Interviewer: This site mixes exposed aromatic rings, charged side chains and loops whose backbone offers hydrogen bonds, so a binder has to cover greasy surface without stranding polar groups. The target is the chromophore lyase CpcT/CpeT 4 from Cyanophyceae.

Its sequence is: MSDWQTVRTWLAGTYSNRAQAMAEPVWFIPVTLWYVEVAGLFGEGAGFFTEQVSEHTPNQPYRSRVLQLLDNPLRLENYRLKDQKVWAGAAKDPERLGRLRADDCEQLPGCTLYLERRGETFTGKMQPGGGCRLFPGDASYVEIEFELGERLFFTLDRGFEATTGEQTWGSRAGAYRYLKQLH

The starting design, a helical minibinder of 72 residues, is: SDRLEMLIYKLHEQQNGNTPLLIKLMKKAQKIDEEDDEEKKEEMIDELEKDLKELSKMADKQAKKEKKKKKK

Predicted structure:
């Protein structure tokens, strides 16, 4: 299988860091993360609807995004939903996700994640230049790093003030260590 | 609103060494989302933004104090 096909297969699933949250409860909340492939969402590559929710606030998904997995170079293009509330909870609702269209999404400039194979896993890293914002007008820029394996997805999200380079939000105790749930 | 969505995401990604306080603020953010009074909602969002800034300072301080990389 190509690296693109491998990444496509490995990304899809439901993930949890519950073991991490139980082991390090002072630093990590328990989170469920979904990556759900949406057939035909883009004319090129594979599309994923992604969503995250804490077990402490299970009715409040705190991030829903769309990603486009492309090759040459191997990368994920990052999209926000134009109306996140419409799609909140859709990770578990195939009928609703079947209605998702590219026009429901808006590409986030400067937020491309490039992947490189590193032995048995891939590493992903935000494009350089500090251009990624969660929303237009956010004072902080986003840096994301991750490691992706067949059954693991370790993610590190951090925000920085553009003029000083000081970290203003995000991880300080290391990556969220998501493990793929086999069901 | 875009602002509230941004603060909720930043809050959930914050590792501050005090998860009970973080959970309290996560539940506060949920109540903001349910508020119908536009003026009151905006005041609550301002307060949450202040809380997030304080969490960030606490996280930096706690991380330095622990002098540890991730534990097994």

Designer: Every structure and binding outcome we discuss is computed by a predictive model, and none is measured. Each step makes its swaps on the template, meaning the best design so far, and only an improvement replaces it.

Interviewer: Is the I23V+K50E variant a poorer binder than the starting design?

Designer: No, it is predicted to be equivalent, so the template stays. Valine is smaller than isoleucine but still rests against the target's H56. Binder position 50 has no lasting contact with the target, which probably explains why reversing its charge matters little.

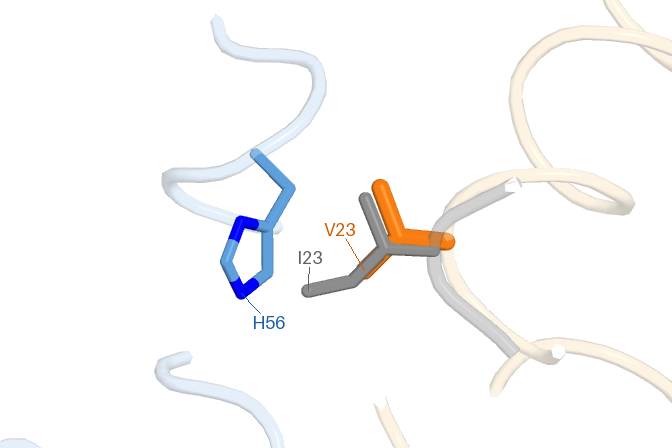
I23V beside target H56, with the old side chain gray, the new one orange and target residues blue. Only one of the repeated predictions is pictured each time, with dashes for its possible hydrogen bonds; the discussion ignores those that don't recur across predictions.

Interviewer: Would you expect M6L+I23S to help the binder engage the target?

Designer: No, modelled engagement seems unaffected. Leucine keeps methionine's hydrophobic contacts with target L134 and F135, though not the one with D138. Serine lets go of target H56, suggesting that this contact is dispensable.

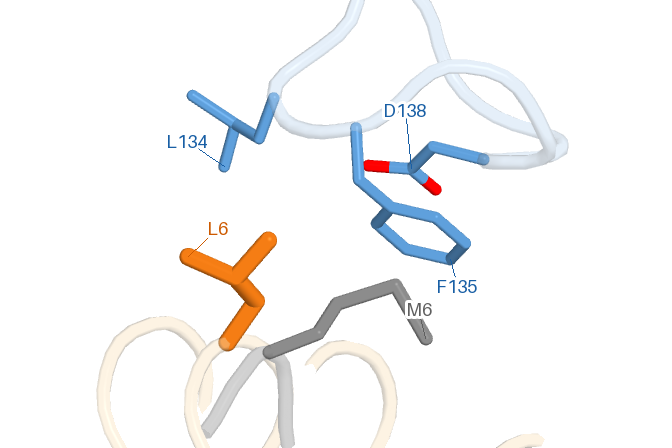
M6L with target L134, F135 and D138.

Interviewer: Is binding preserved, improved or reduced following Y9D+H12Y?

Designer: Preserved, in the prediction. The binder's Y9 lies against target Y62, R63, L134 and W169 and hydrogen-bonds to R63 and D157. Aspartate trades that for salt bridges to R63 and R65 and a contact with F135. The new binder Y12 keeps target Y62, adds S54 and hydrogen-bonds to T57. Gains may balance losses, and neither swap is kept.

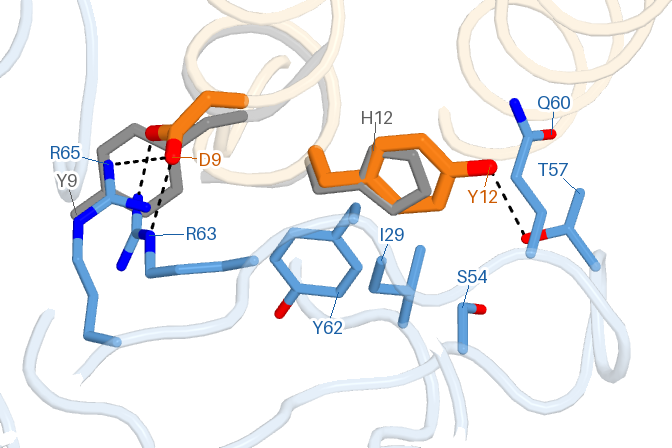
Y9D+H12Y with target S54, T57, Y62, R63 and R65.

Interviewer: Is the design a worse binder after Q14E+D60K?

Designer: No, it is predicted to bind better, and it becomes the template. In the loop after the binder's first helix, glutamate turns a hydrogen bond with target R172 into a salt bridge. On the third helix, position 60 gives up that arginine and, as lysine, pairs with target E166. Both target charges now have a partner, a plausible reason for the gain, though neither swap is tested alone.

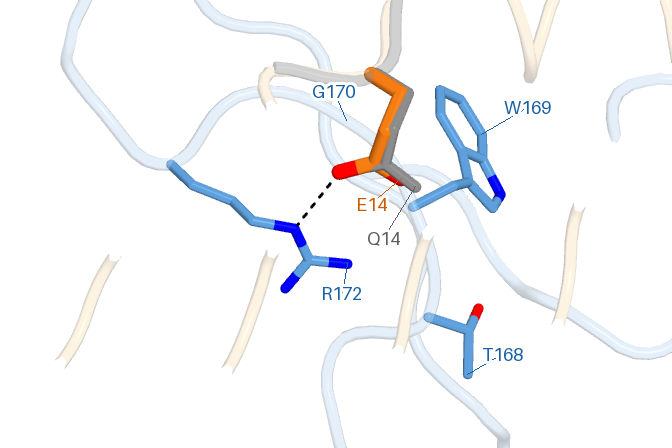
Q14E with target T168, W169, G170 and R172.

Interviewer: Is Y9L+G17L a poorer binder than this new template?

Designer: Yes, far poorer by prediction. Leucine at 9 still touches target Y62, R63 and L134, but loses W169 and the hydrogen bonds to R63 and D157. The binder's G17 has a backbone hydrogen bond with target V26, which leucine only grazes. Position 9 may need a polar group, which tyrosine and aspartate both supply, or the loop may need glycine's flexibility.

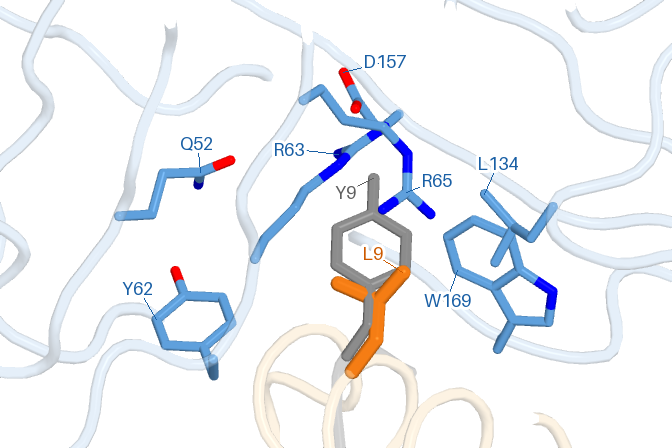
Y9L with target Y62, R63, L134, D157 and W169.

Interviewer: Should Q30V+Q62N help engagement?

Designer: Yes, it is expected to help, and both swaps join the template. Valine, on the second helix, keeps the contact with target Q60 and adds T57, while asparagine stays against target W27. The binder's Q15 also gains a backbone hydrogen bond with target G170. The shorter side chains may allow a snugger fit, but the credit can't be divided.

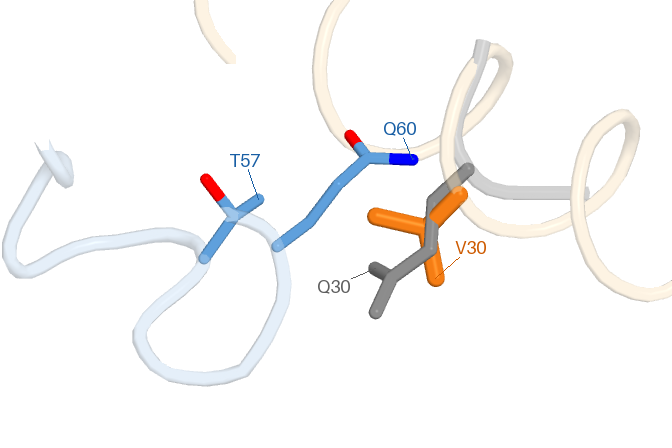
Q30V with target T57 and Q60.

Interviewer: Does E13Q+M26L preserve, improve or reduce binding?

Designer: It reduces predicted binding. Glutamine removes a negative charge close to target D157, which looks attractive, and gains a backbone bond with S171. However, leucine hardly reaches target I29 and T57, where methionine packs, and the binder's E14 loses its salt bridge to target R172. Those losses may outweigh any relief from repulsion.

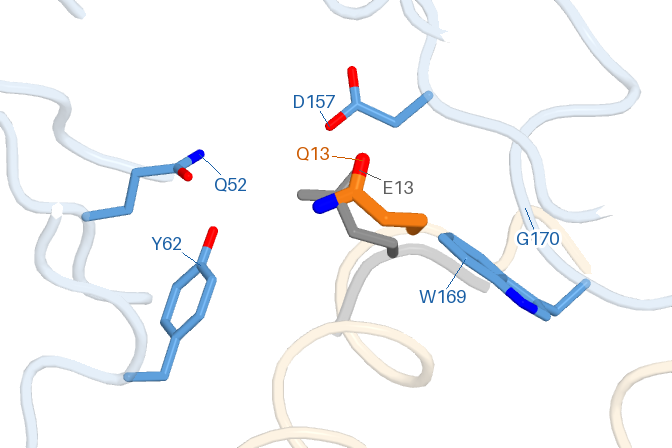
E13Q with target Q52, Y62, D157, W169 and G170.

Interviewer: Does the design bind worse than the template after E13A+Q15M?

Designer: Yes, far worse, as modelled. The binder's Q15 hydrogen-bonds to target S171 and to the backbone of G170, R172, A173 and G174. Methionine occupies the same area, against target F28 and Y176, but makes none of those bonds. Losing the amide is a likely cause, although alanine at 13 also gives up contact with target D157.

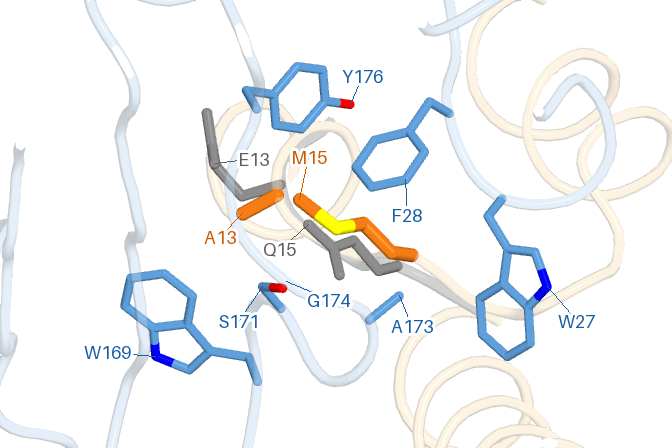
E13A+Q15M with target F28, W169, S171, A173, G174 and Y176.

Interviewer: Is S56Q+A59I a poorer binder?

Designer: Yes, the computed loss is large. The small serine hydrogen-bonds to the backbone of target T168, whereas glutamine merely brushes T168 and W169. Isoleucine still touches target R172, but that arginine's salt bridge with the binder's E14 disappears. I infer that this face of the third helix has little room for extra bulk.

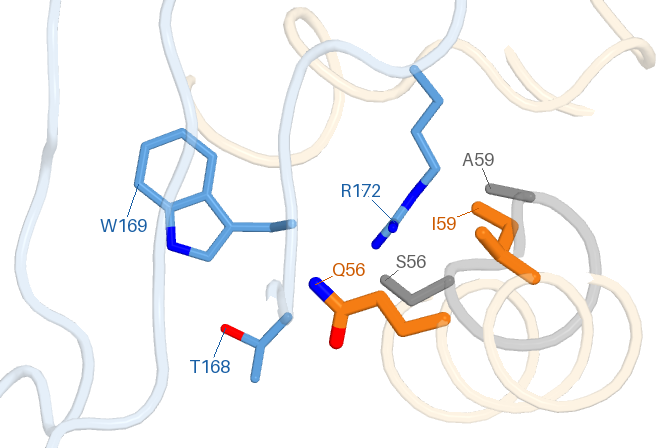
S56Q+A59I with target T168, W169 and R172.

Interviewer: Would you expect E5L+A29L to help?

Designer: No, it is predicted to hinder engagement severely. In the template, E5 leans on target Q84, and the backbone of A29 hydrogen-bonds to target Q60. The variant can't be placed reliably on the target, so there are no new contacts to explain the result. Leucine may be too greasy or bulky for these polar neighbours, but that is conjecture.

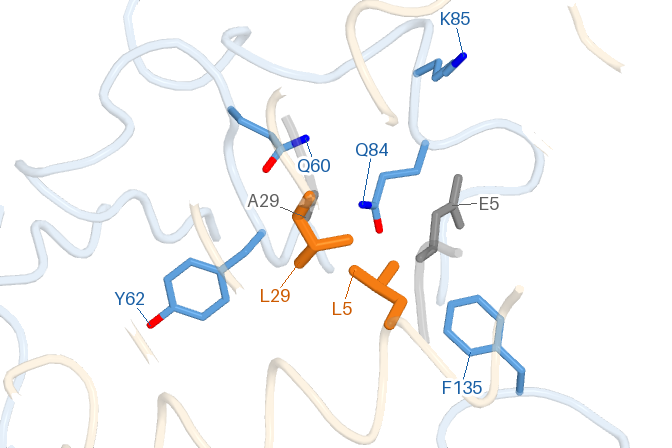
E5L+A29L laid onto the template's pose, with target Q60, Y62, Q84, K85 and F135.

Interviewer: Following Q15L+G17N, is binding preserved, improved or reduced?

Designer: Reduced, according to the prediction. Leucine touches target F28, S171 and Y176 without recreating glutamine's hydrogen bonds. Asparagine meets target W27, but glycine's backbone bond to V26 is gone. Both swaps exchange hydrogen bonding for packing, and either could be responsible.

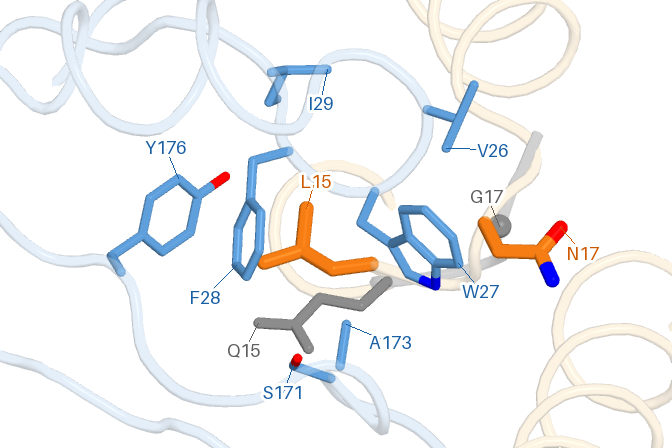
Q15L+G17N with target V26, W27, F28, S171 and Y176.

Interviewer: Is the binder worse after A59G+K60D?

Designer: No, it is expected to bind about the same, so the template stands. Glycine keeps only a faint contact with target R172, while the restored aspartate pairs with that arginine instead of E166. Binder position 60 apparently finds a partner with either charge. That hints that Q14E matters more in the earlier gain, though A59G clouds the comparison.

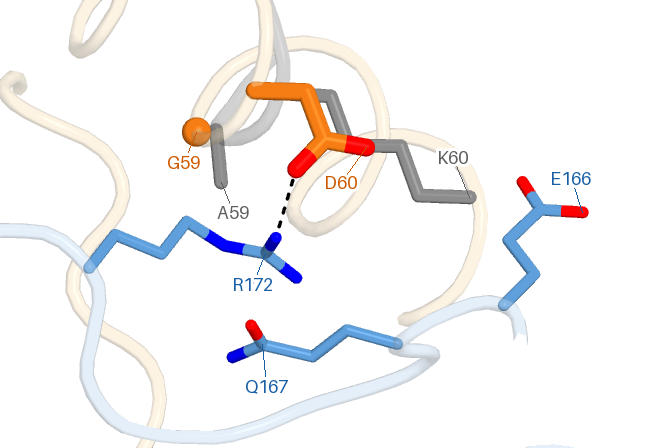
A59G+K60D with target E166, Q167 and R172.

Interviewer: Is the Q15I+V30M variant poorer than the template?

Designer: Yes, it is modelled as a poorer binder. Isoleucine sits among target W27, F28, S171 and Y176, again without the hydrogen bonds. Methionine keeps target Q60 and exchanges T57 for Y62. Its share is unclear, but aromatic neighbours don't seem to make binder position 15 a hydrophobic site.

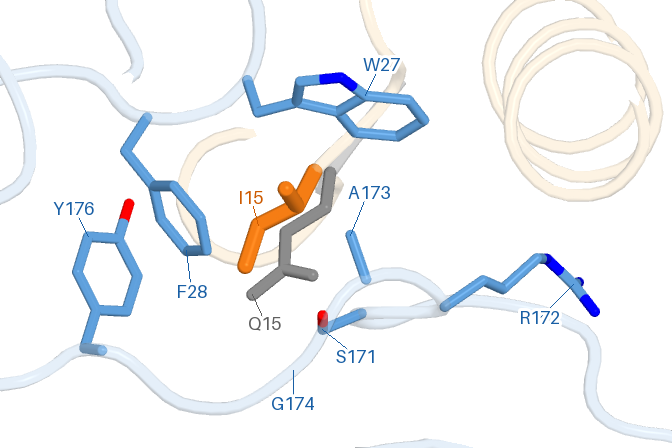
Q15I with target W27, F28, S171 and Y176.

Interviewer: Would Q15W+D33Q help the binder engage?

Designer: No, it should greatly hinder predicted engagement. Tryptophan hydrogen-bonds to the backbone of target W27, but only lies against S171, R172 and A173, where glutamine forms its network. At binder position 33, neutralising the aspartate also removes a salt bridge to target K85. Both losses may contribute.

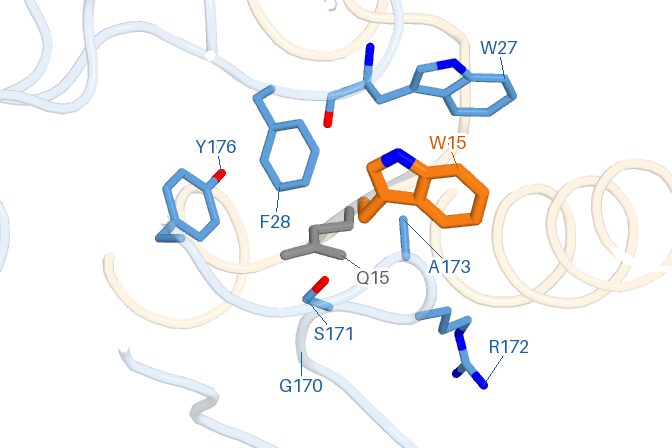
Q15W with target W27, F28, S171, R172 and A173.

Interviewer: Does M6F+E66Q leave binding preserved, improved or reduced?

Designer: Computed binding is reduced, and the direct contacts don't say why. Phenylalanine touches target L134 and F135, just as the tolerated leucine does, and glutamine stays on target W27. Elsewhere, binder D2 leaves target F135 and binder Q15 loses its backbone bond to target G170, so the ring may shift the binder's seating.

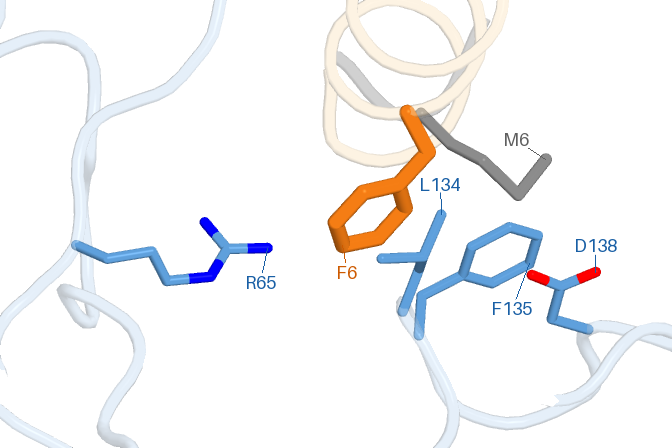
M6F with target R65, L134, F135 and D138.

Interviewer: Is the design a worse binder after E5S+L22H?

Designer: Yes, it is predicted to bind worse. Serine scarcely reaches target Q84, and histidine puts a more polar group against the target's hydrophobic I29. The backbones of binder N18 and T19 also lose their pairing with the backbone of target V26, although T19 gains a different bond there. Either swap might loosen the fit.

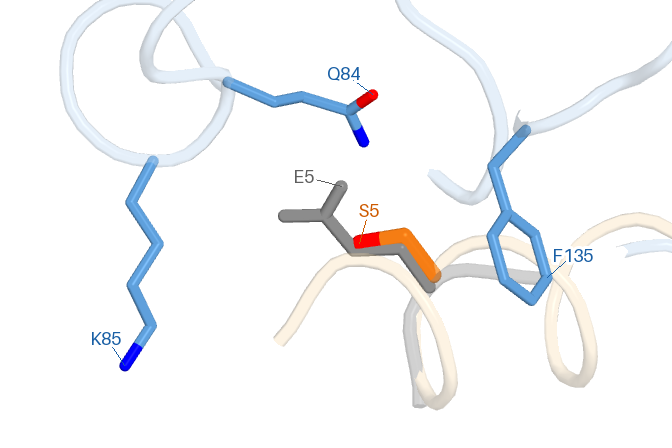
E5S with target Q84, K85 and F135.

Interviewer: Which design comes out best overall?

Designer: The one carrying Q14E+D60K and Q30V+Q62N. It is predicted to bind far better than the start, with a confidently modelled interface.

Its sequence is: SDRLEMLIYKLHEEQNGNTPLLIKLMKKAVKIDEEDDEEKKEEMIDELEKDLKELSKMAKKNAKKEKKKKKK

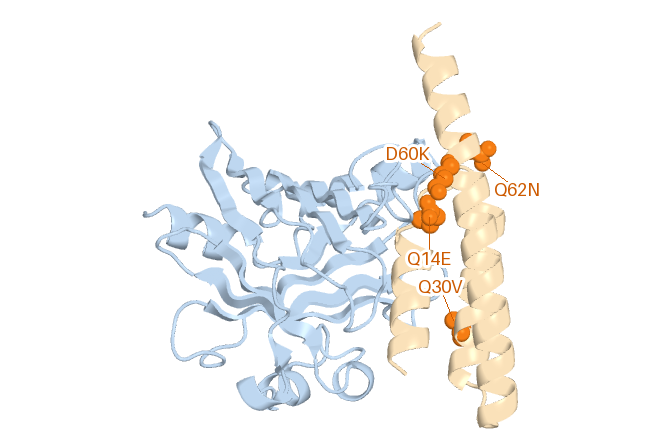
The final complex, with the target pale blue, the binder pale orange and side chains that differ from the start as orange spheres.

Interviewer: So what does this target want from a binder?

Designer: The predictions favor a polar binder loop, with glutamine at 15 to hydrogen-bond along target G170 to G174, glutamate at 14 to pair with target R172, and glycine at 17 against the backbone of target V26. Every variant replacing Q15 with a greasier residue fares worse, though each carries a second swap.

On the binder's first helix, they favor methionine or leucine at 6 against target L134 and F135, and a side chain at 9 that can bond to target R63. On the second, the favored design has hydrophobic L22, M26 and V30 covering target I29 and T57, with D33 facing target K85. On the third, positions 56 and 59 do best small, while 60 appears to accept either charge. Binder positions 23 and 50 look forgiving.

As far as paired swaps can show, the predictions argue against adding bulk beside target T168 and R172, replacing the binder's E5, and above all giving up hydrogen bonds to the target's backbone for hydrophobic contact.